# Substitutions in a minibinder against an SMI1/KNR4 family protein

The target was an SMI1/KNR4 family protein from *Capnocytophaga*.

Target sequence: MEIDKNYIEEKMVTLPNGLGKSSNRVQNEWITSKEEKFGIVLPDEYKWFVQHYDFIVLWGEPTKTIFPIELQDEADQDIFNTYFWNLELDETNKDRLFFLESEIGSFFFEIKNGIASDEVYFCESPDDEYSLYAPTFFSFLEKEISHYYSEQA

Starting binder sequence: MDDEELDEKVEELREYVEDNADDLKEDYLDDDDPDDDFEIKHIMVNESGNEVKGLVLVSYDGKKYVFLFAEEDDEFEVLSGYDARDRRIKIR

Every structure here was computed, and every effect came from a prediction model's score for the interface, with nothing measured.

## Round 1: M44K

M44K, in the binder's first strand, brought a predicted gain. The methionine had rested against the target's Asn24, Thr65 and Phe67. Lysine kept the latter two contacts, reached target Phe55, and added a salt bridge to Asp54 and a hydrogen bond to the Ile66 backbone. The site probably suited a hydrocarbon stem with a charged tip, and methionine had offered only the stem. Lys44 was carried forward.

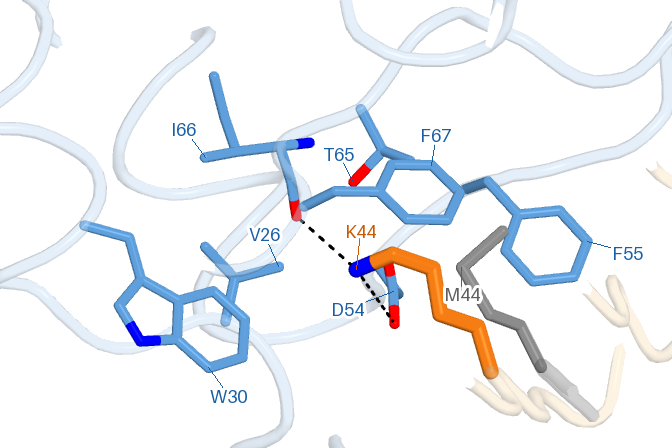
M44K, with the old side chain in gray, the new one in orange, and target residues including Asp54, Ile66 and Phe67 in blue. Only one of the repeated predictions is pictured each time, with dashes for its possible hydrogen bonds; only those that persist from model to model count as bonds in the text.

## Round 2: K44R+E47W+K53Y+R87N

K44R+E47W+K53Y+R87N was inferior by the score to the best design so far and was dropped. Arginine at 44 preserved the salt bridge and hydrogen bond but lost contact with target Phe55 and Thr65. In a binder loop, Asn87 gave up links to target Trp85, Asn86 and Glu101. The new aromatics added little: Trp47 bonded through its backbone, and Tyr53 met the same partners as the lysine had. Either set of lost contacts could have mattered.

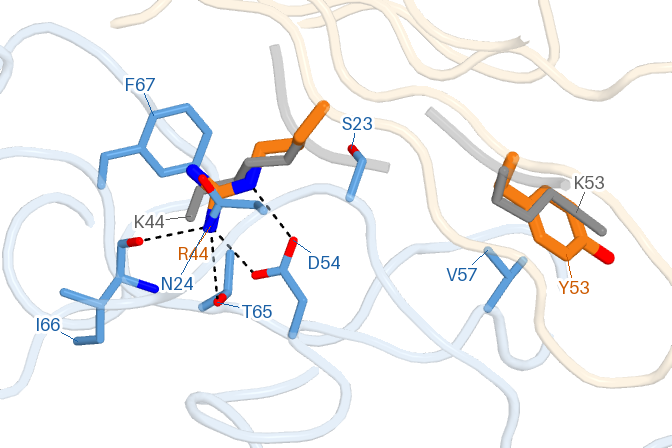
K44R and K53Y, with target residues including Asp54, Val57 and Phe67.

## Round 3: S48Q

With S48Q, in the first strand, predicted binding improved. Serine had only grazed the target. Glutamine lay against target Ile56 and Val57 and hydrogen-bonded to the Val57 backbone, so its extra length apparently brought a polar group within reach of a partner. The substitution was kept.

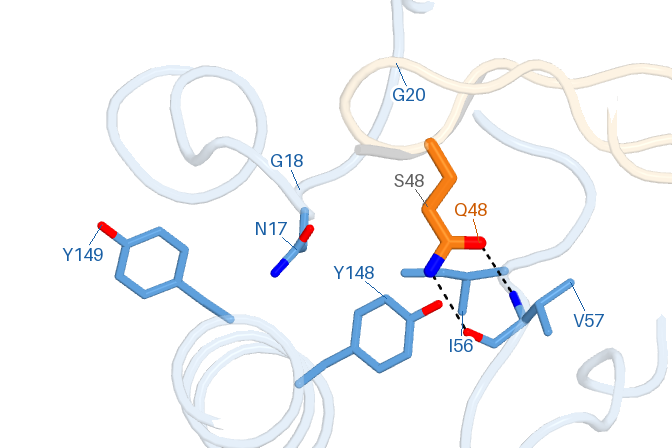
S48Q, with target residues including Asn17, Ile56 and Val57.

## Round 4: M1K+K44M+L68A+R87M

M1K+K44M+L68A+R87M produced a large predicted loss and was discarded. Returning to methionine at 44 removed the bonds to target Asp54 and Ile66, while shortening Leu68 in the third strand removed a hydrophobic contact with target Val57. Met87 lost the arginine's contact with target Trp85, and Lys1 had no lasting partner. The binder also shifted on the target. Round 1 made position 44 a likely contributor, though its share could not be separated.

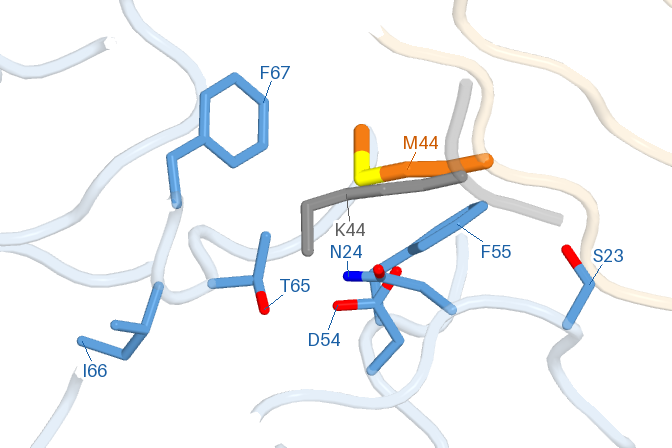
K44M, with target residues including Asp54, Phe55 and Phe67.

## Round 5: E11A+N46V+V66S+D86G

E11A+N46V+V66S+D86G made the design more likely to bind, by the model. In the first strand, Asn46 had hydrogen-bonded to the backbone of target Tyr53 and Phe55; valine instead nestled against Ser22 and Phe55. The third strand made the opposite trade, as Ser66 exchanged valine's contacts with target Ala75 and Gln77 for a hydrogen bond to Asp76. Binder Ala11 had no stable contact, and Gly86 only skimmed the surface.

Valine's preference for strands and serine's fit to an acidic neighbor were both plausible explanations, but neither was tested alone. All four substitutions entered the best design so far.

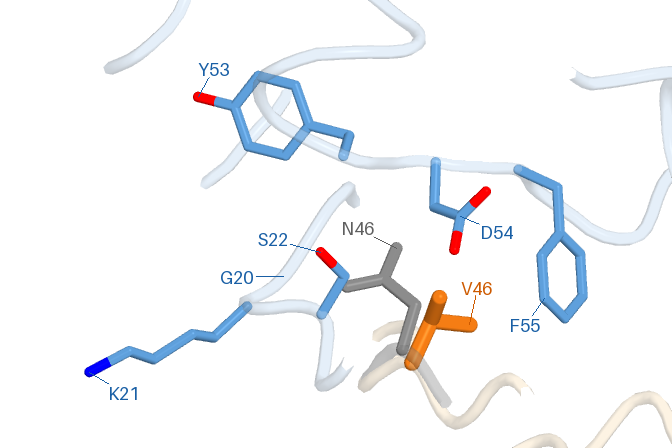
N46V, with target residues including Ser22, Tyr53 and Phe55.

## Round 6: R85K

R85K left predicted binding essentially unchanged. At this binder loop position, both side chains leaned on the target's Trp85, suggesting that the contact did not need arginine's guanidinium group. The arginine stayed.

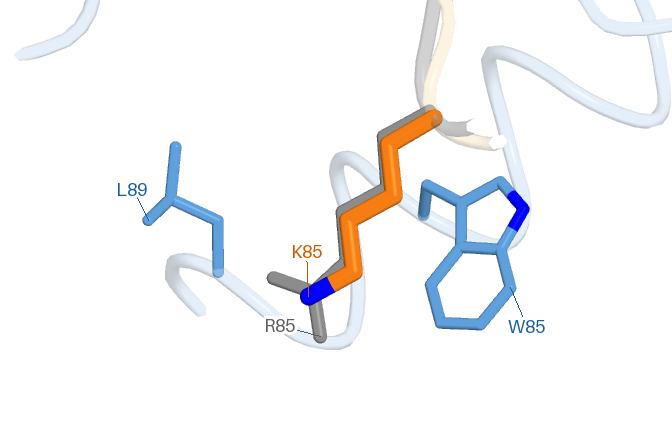
R85K, with target Trp85 and Leu89.

## Round 7: D83N

D83N was predicted to be tolerated. Aspartate and asparagine alike made only glancing contact from this loop to target Asp76, so there was probably little repulsion to relieve by removing the charge. It was not adopted.

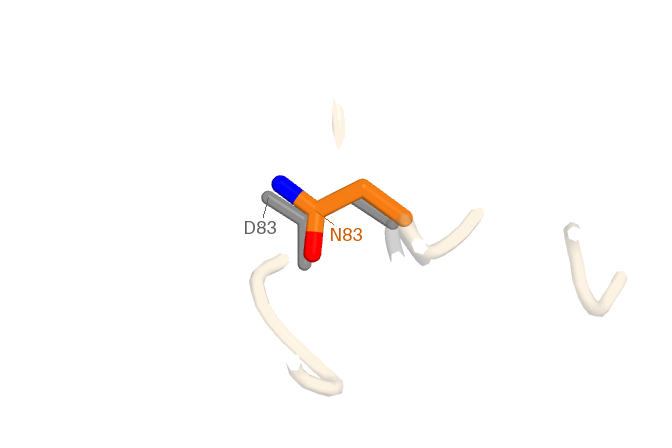
D83N, with no target residue near enough to be drawn.

## Round 8: L6Q+K44G+E47T+R85M

L6Q+K44G+E47T+R85M reduced predicted binding, and the set was rejected. Glycine at 44 had no side chain to reach target Asp54 or Ile66, or to cover the nearby phenylalanines. The other changes looked milder. Gln6, in the first helix, lost contact with target Lys21 but bonded to the Ser22 backbone. Thr47 kept the backbone pairing with target Gly20 and Lys21, and Met85 still met target Trp85. Losing Lys44 was the likeliest cause, although it was not isolated.

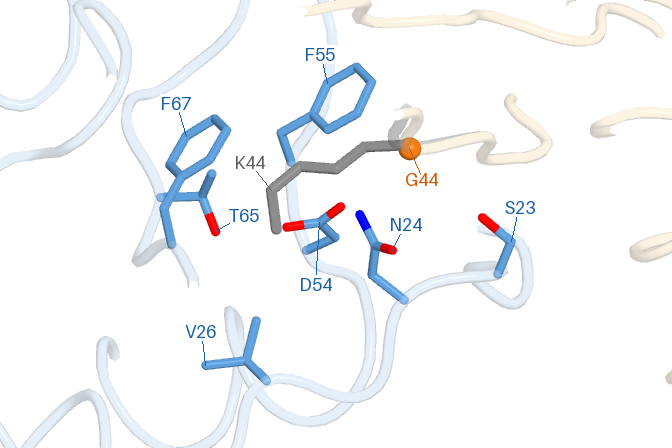
K44G, with target residues including Asn24, Asp54 and Phe55.

## Round 9: A84L

A84L came out about level by the score. Alanine's backbone had hydrogen-bonded to target Trp85, whereas leucine lay against Glu74 and Trp85. The new contacts in this loop may simply have offset the lost bond, and Ala84 remained.

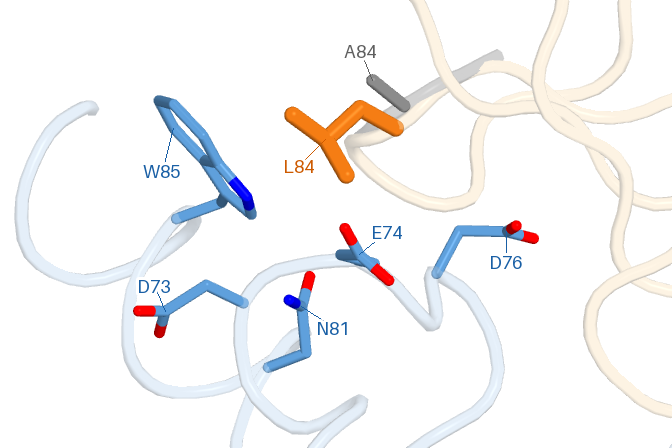
A84L, with target residues including Glu74 and Trp85.

## Round 10: D3E+K44M+K53F+D74G

D3E+K44M+K53F+D74G was predicted to be damaging and was set aside. Methionine at 44 again lacked the polar links to target Asp54 and Ile66. In the second strand, Phe53 held on to target Val57 but lost Phe55. Glu3 gave up a salt bridge to target Lys21, and binder position 74 had no regular partner before or after. Binder Glu47 and Gln48 also lost hydrogen bonds, suggesting that the disturbance extended along the first strand.

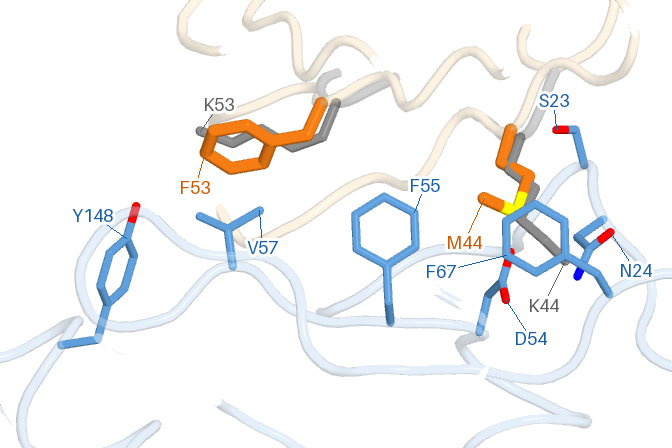
K44M and K53F, with target residues including Asp54, Phe55 and Val57.

## Round 11: D3E

D3E alone made no appreciable difference to predicted binding. The salt bridge from the first helix to target Lys21 disappeared, and glutamate found no lasting replacement. That bridge therefore seemed dispensable, which pointed to the other substitutions as the source of the previous round's loss. Asp3 was retained.

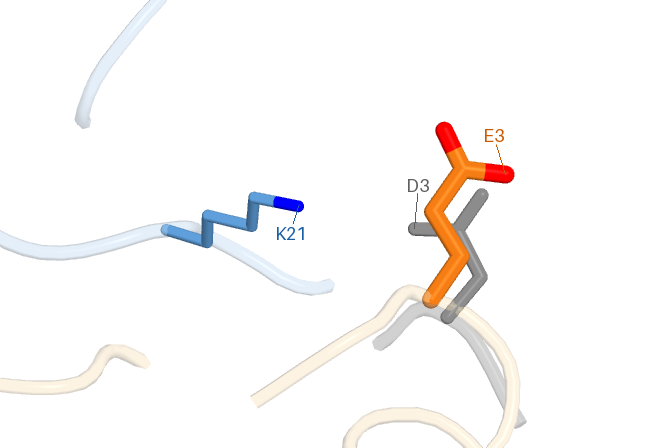
D3E, with target Lys21.

## Round 12: R85V

R85V yielded neither a predicted gain nor a loss. Valine maintained the contact with target Trp85 and added Leu89. Elsewhere, binder Arg87 gained a salt bridge to target Glu91, while binder Tyr82 lost touch with target Pro62. As with lysine, position 85 appeared undemanding, and the best design so far stood.

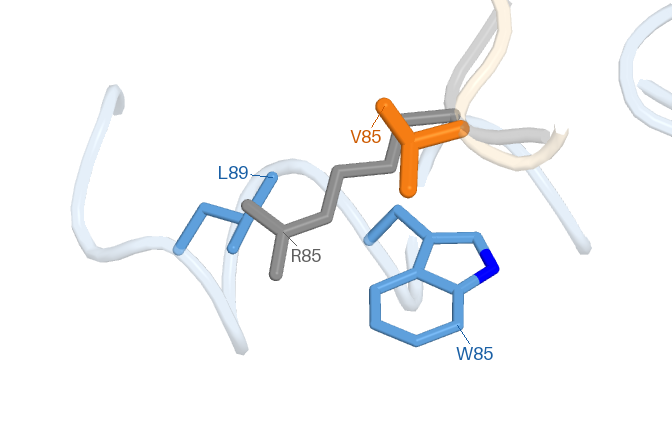
R85V, with target Trp85 and Leu89.

## Round 13: D3F+V46A+L55F+R85L

With D3F+V46A+L55F+R85L, the design was less likely to bind, by the model. In the second strand, Leu55 had touched target Phe55, Pro62 and Gln77; its bulkier replacement kept only Gln77 and reached Phe67. Ala46 and Leu85 retained their predecessors' partners, and Phe3 traded the bridge to target Lys21 for contact with Arg25.

Binder Lys44, though unedited, lost its contact with target Thr65 and its bond to Ile66. Changing side-chain sizes at 46 and 55 may have unsettled it. None of these substitutions was kept.

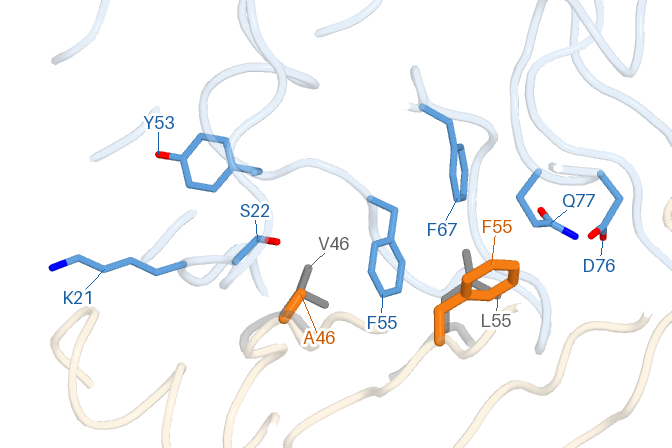
V46A and L55F, with target residues including Ser22, Phe55, Phe67 and Gln77.

## Round 14: I43E

I43E, in the first strand, was neutral by the score. Isoleucine had only brushed target Ser23 and Asn24. Glutamate gained a hydrogen bond to Asn24, but through its backbone, so the side chain probably mattered little. Ile43 stayed.

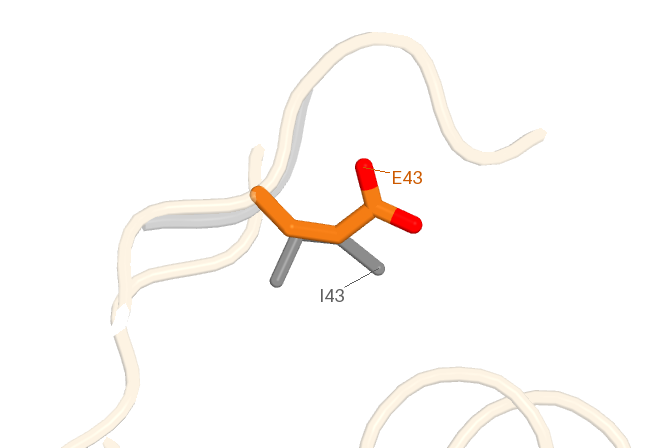
I43E, with no target residue close enough to appear.

## Round 15: K64H

After K64H, predicted binding was about the same. In the third strand, histidine replaced lysine's salt bridge to target Glu74 with a hydrogen bond, and binder Leu57 gained contact with target Leu71. A polar partner for Glu74 seemed sufficient, but the substitution was not taken forward.

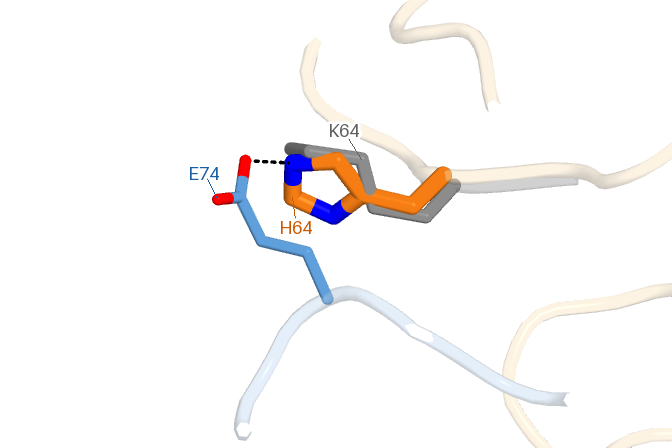
K64H, with target Glu74.

## The resulting design: E11A+M44K+N46V+S48Q+V66S+D86G

The overall best was the design from round 5, which included the gains of rounds 1 and 3. It was far superior to the start by the score, and its interface was predicted with confidence.

Final binder sequence: MDDEELDEKVAELREYVEDNADDLKEDYLDDDDPDDDFEIKHIKVVEQGNEVKGLVLVSYDGKKYSFLFAEEDDEFEVLSGYDARGRRIKIR

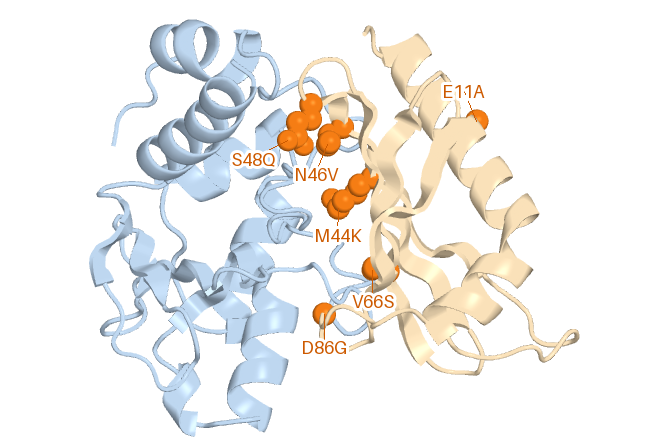
The whole final complex, with the target in pale blue, the binder in pale orange, and side chains that differ from the start as orange spheres.

## What this target wanted from a binder

The predictions favored an interface built on the binder's first strand, with the backbones of residues 45, 47 and 49 paired to the target loop from Gly18 to Ser23. Two side chains had support from single substitutions: lysine at 44, reaching target Asp54 and the Ile66 backbone, and glutamine at 48, reaching the target's Val57 backbone. Valine at 46 and a small polar serine at 66 were favored only as part of a group.

Around these, the favored design kept His42 against target Phe67, Pro68 and Leu71, and used Lys53, Leu55 and Leu68 to cover the target's hydrophobic Phe55, Val57 and Pro62. The predictions argued against replacing Lys44, shrinking residues 46 or 68, or putting aromatics at 53 or 55, although those warnings came from combined substitutions. The single changes tried at binder positions 3, 43, 64, 83, 84 and 85 were tolerated but offered no predicted gain.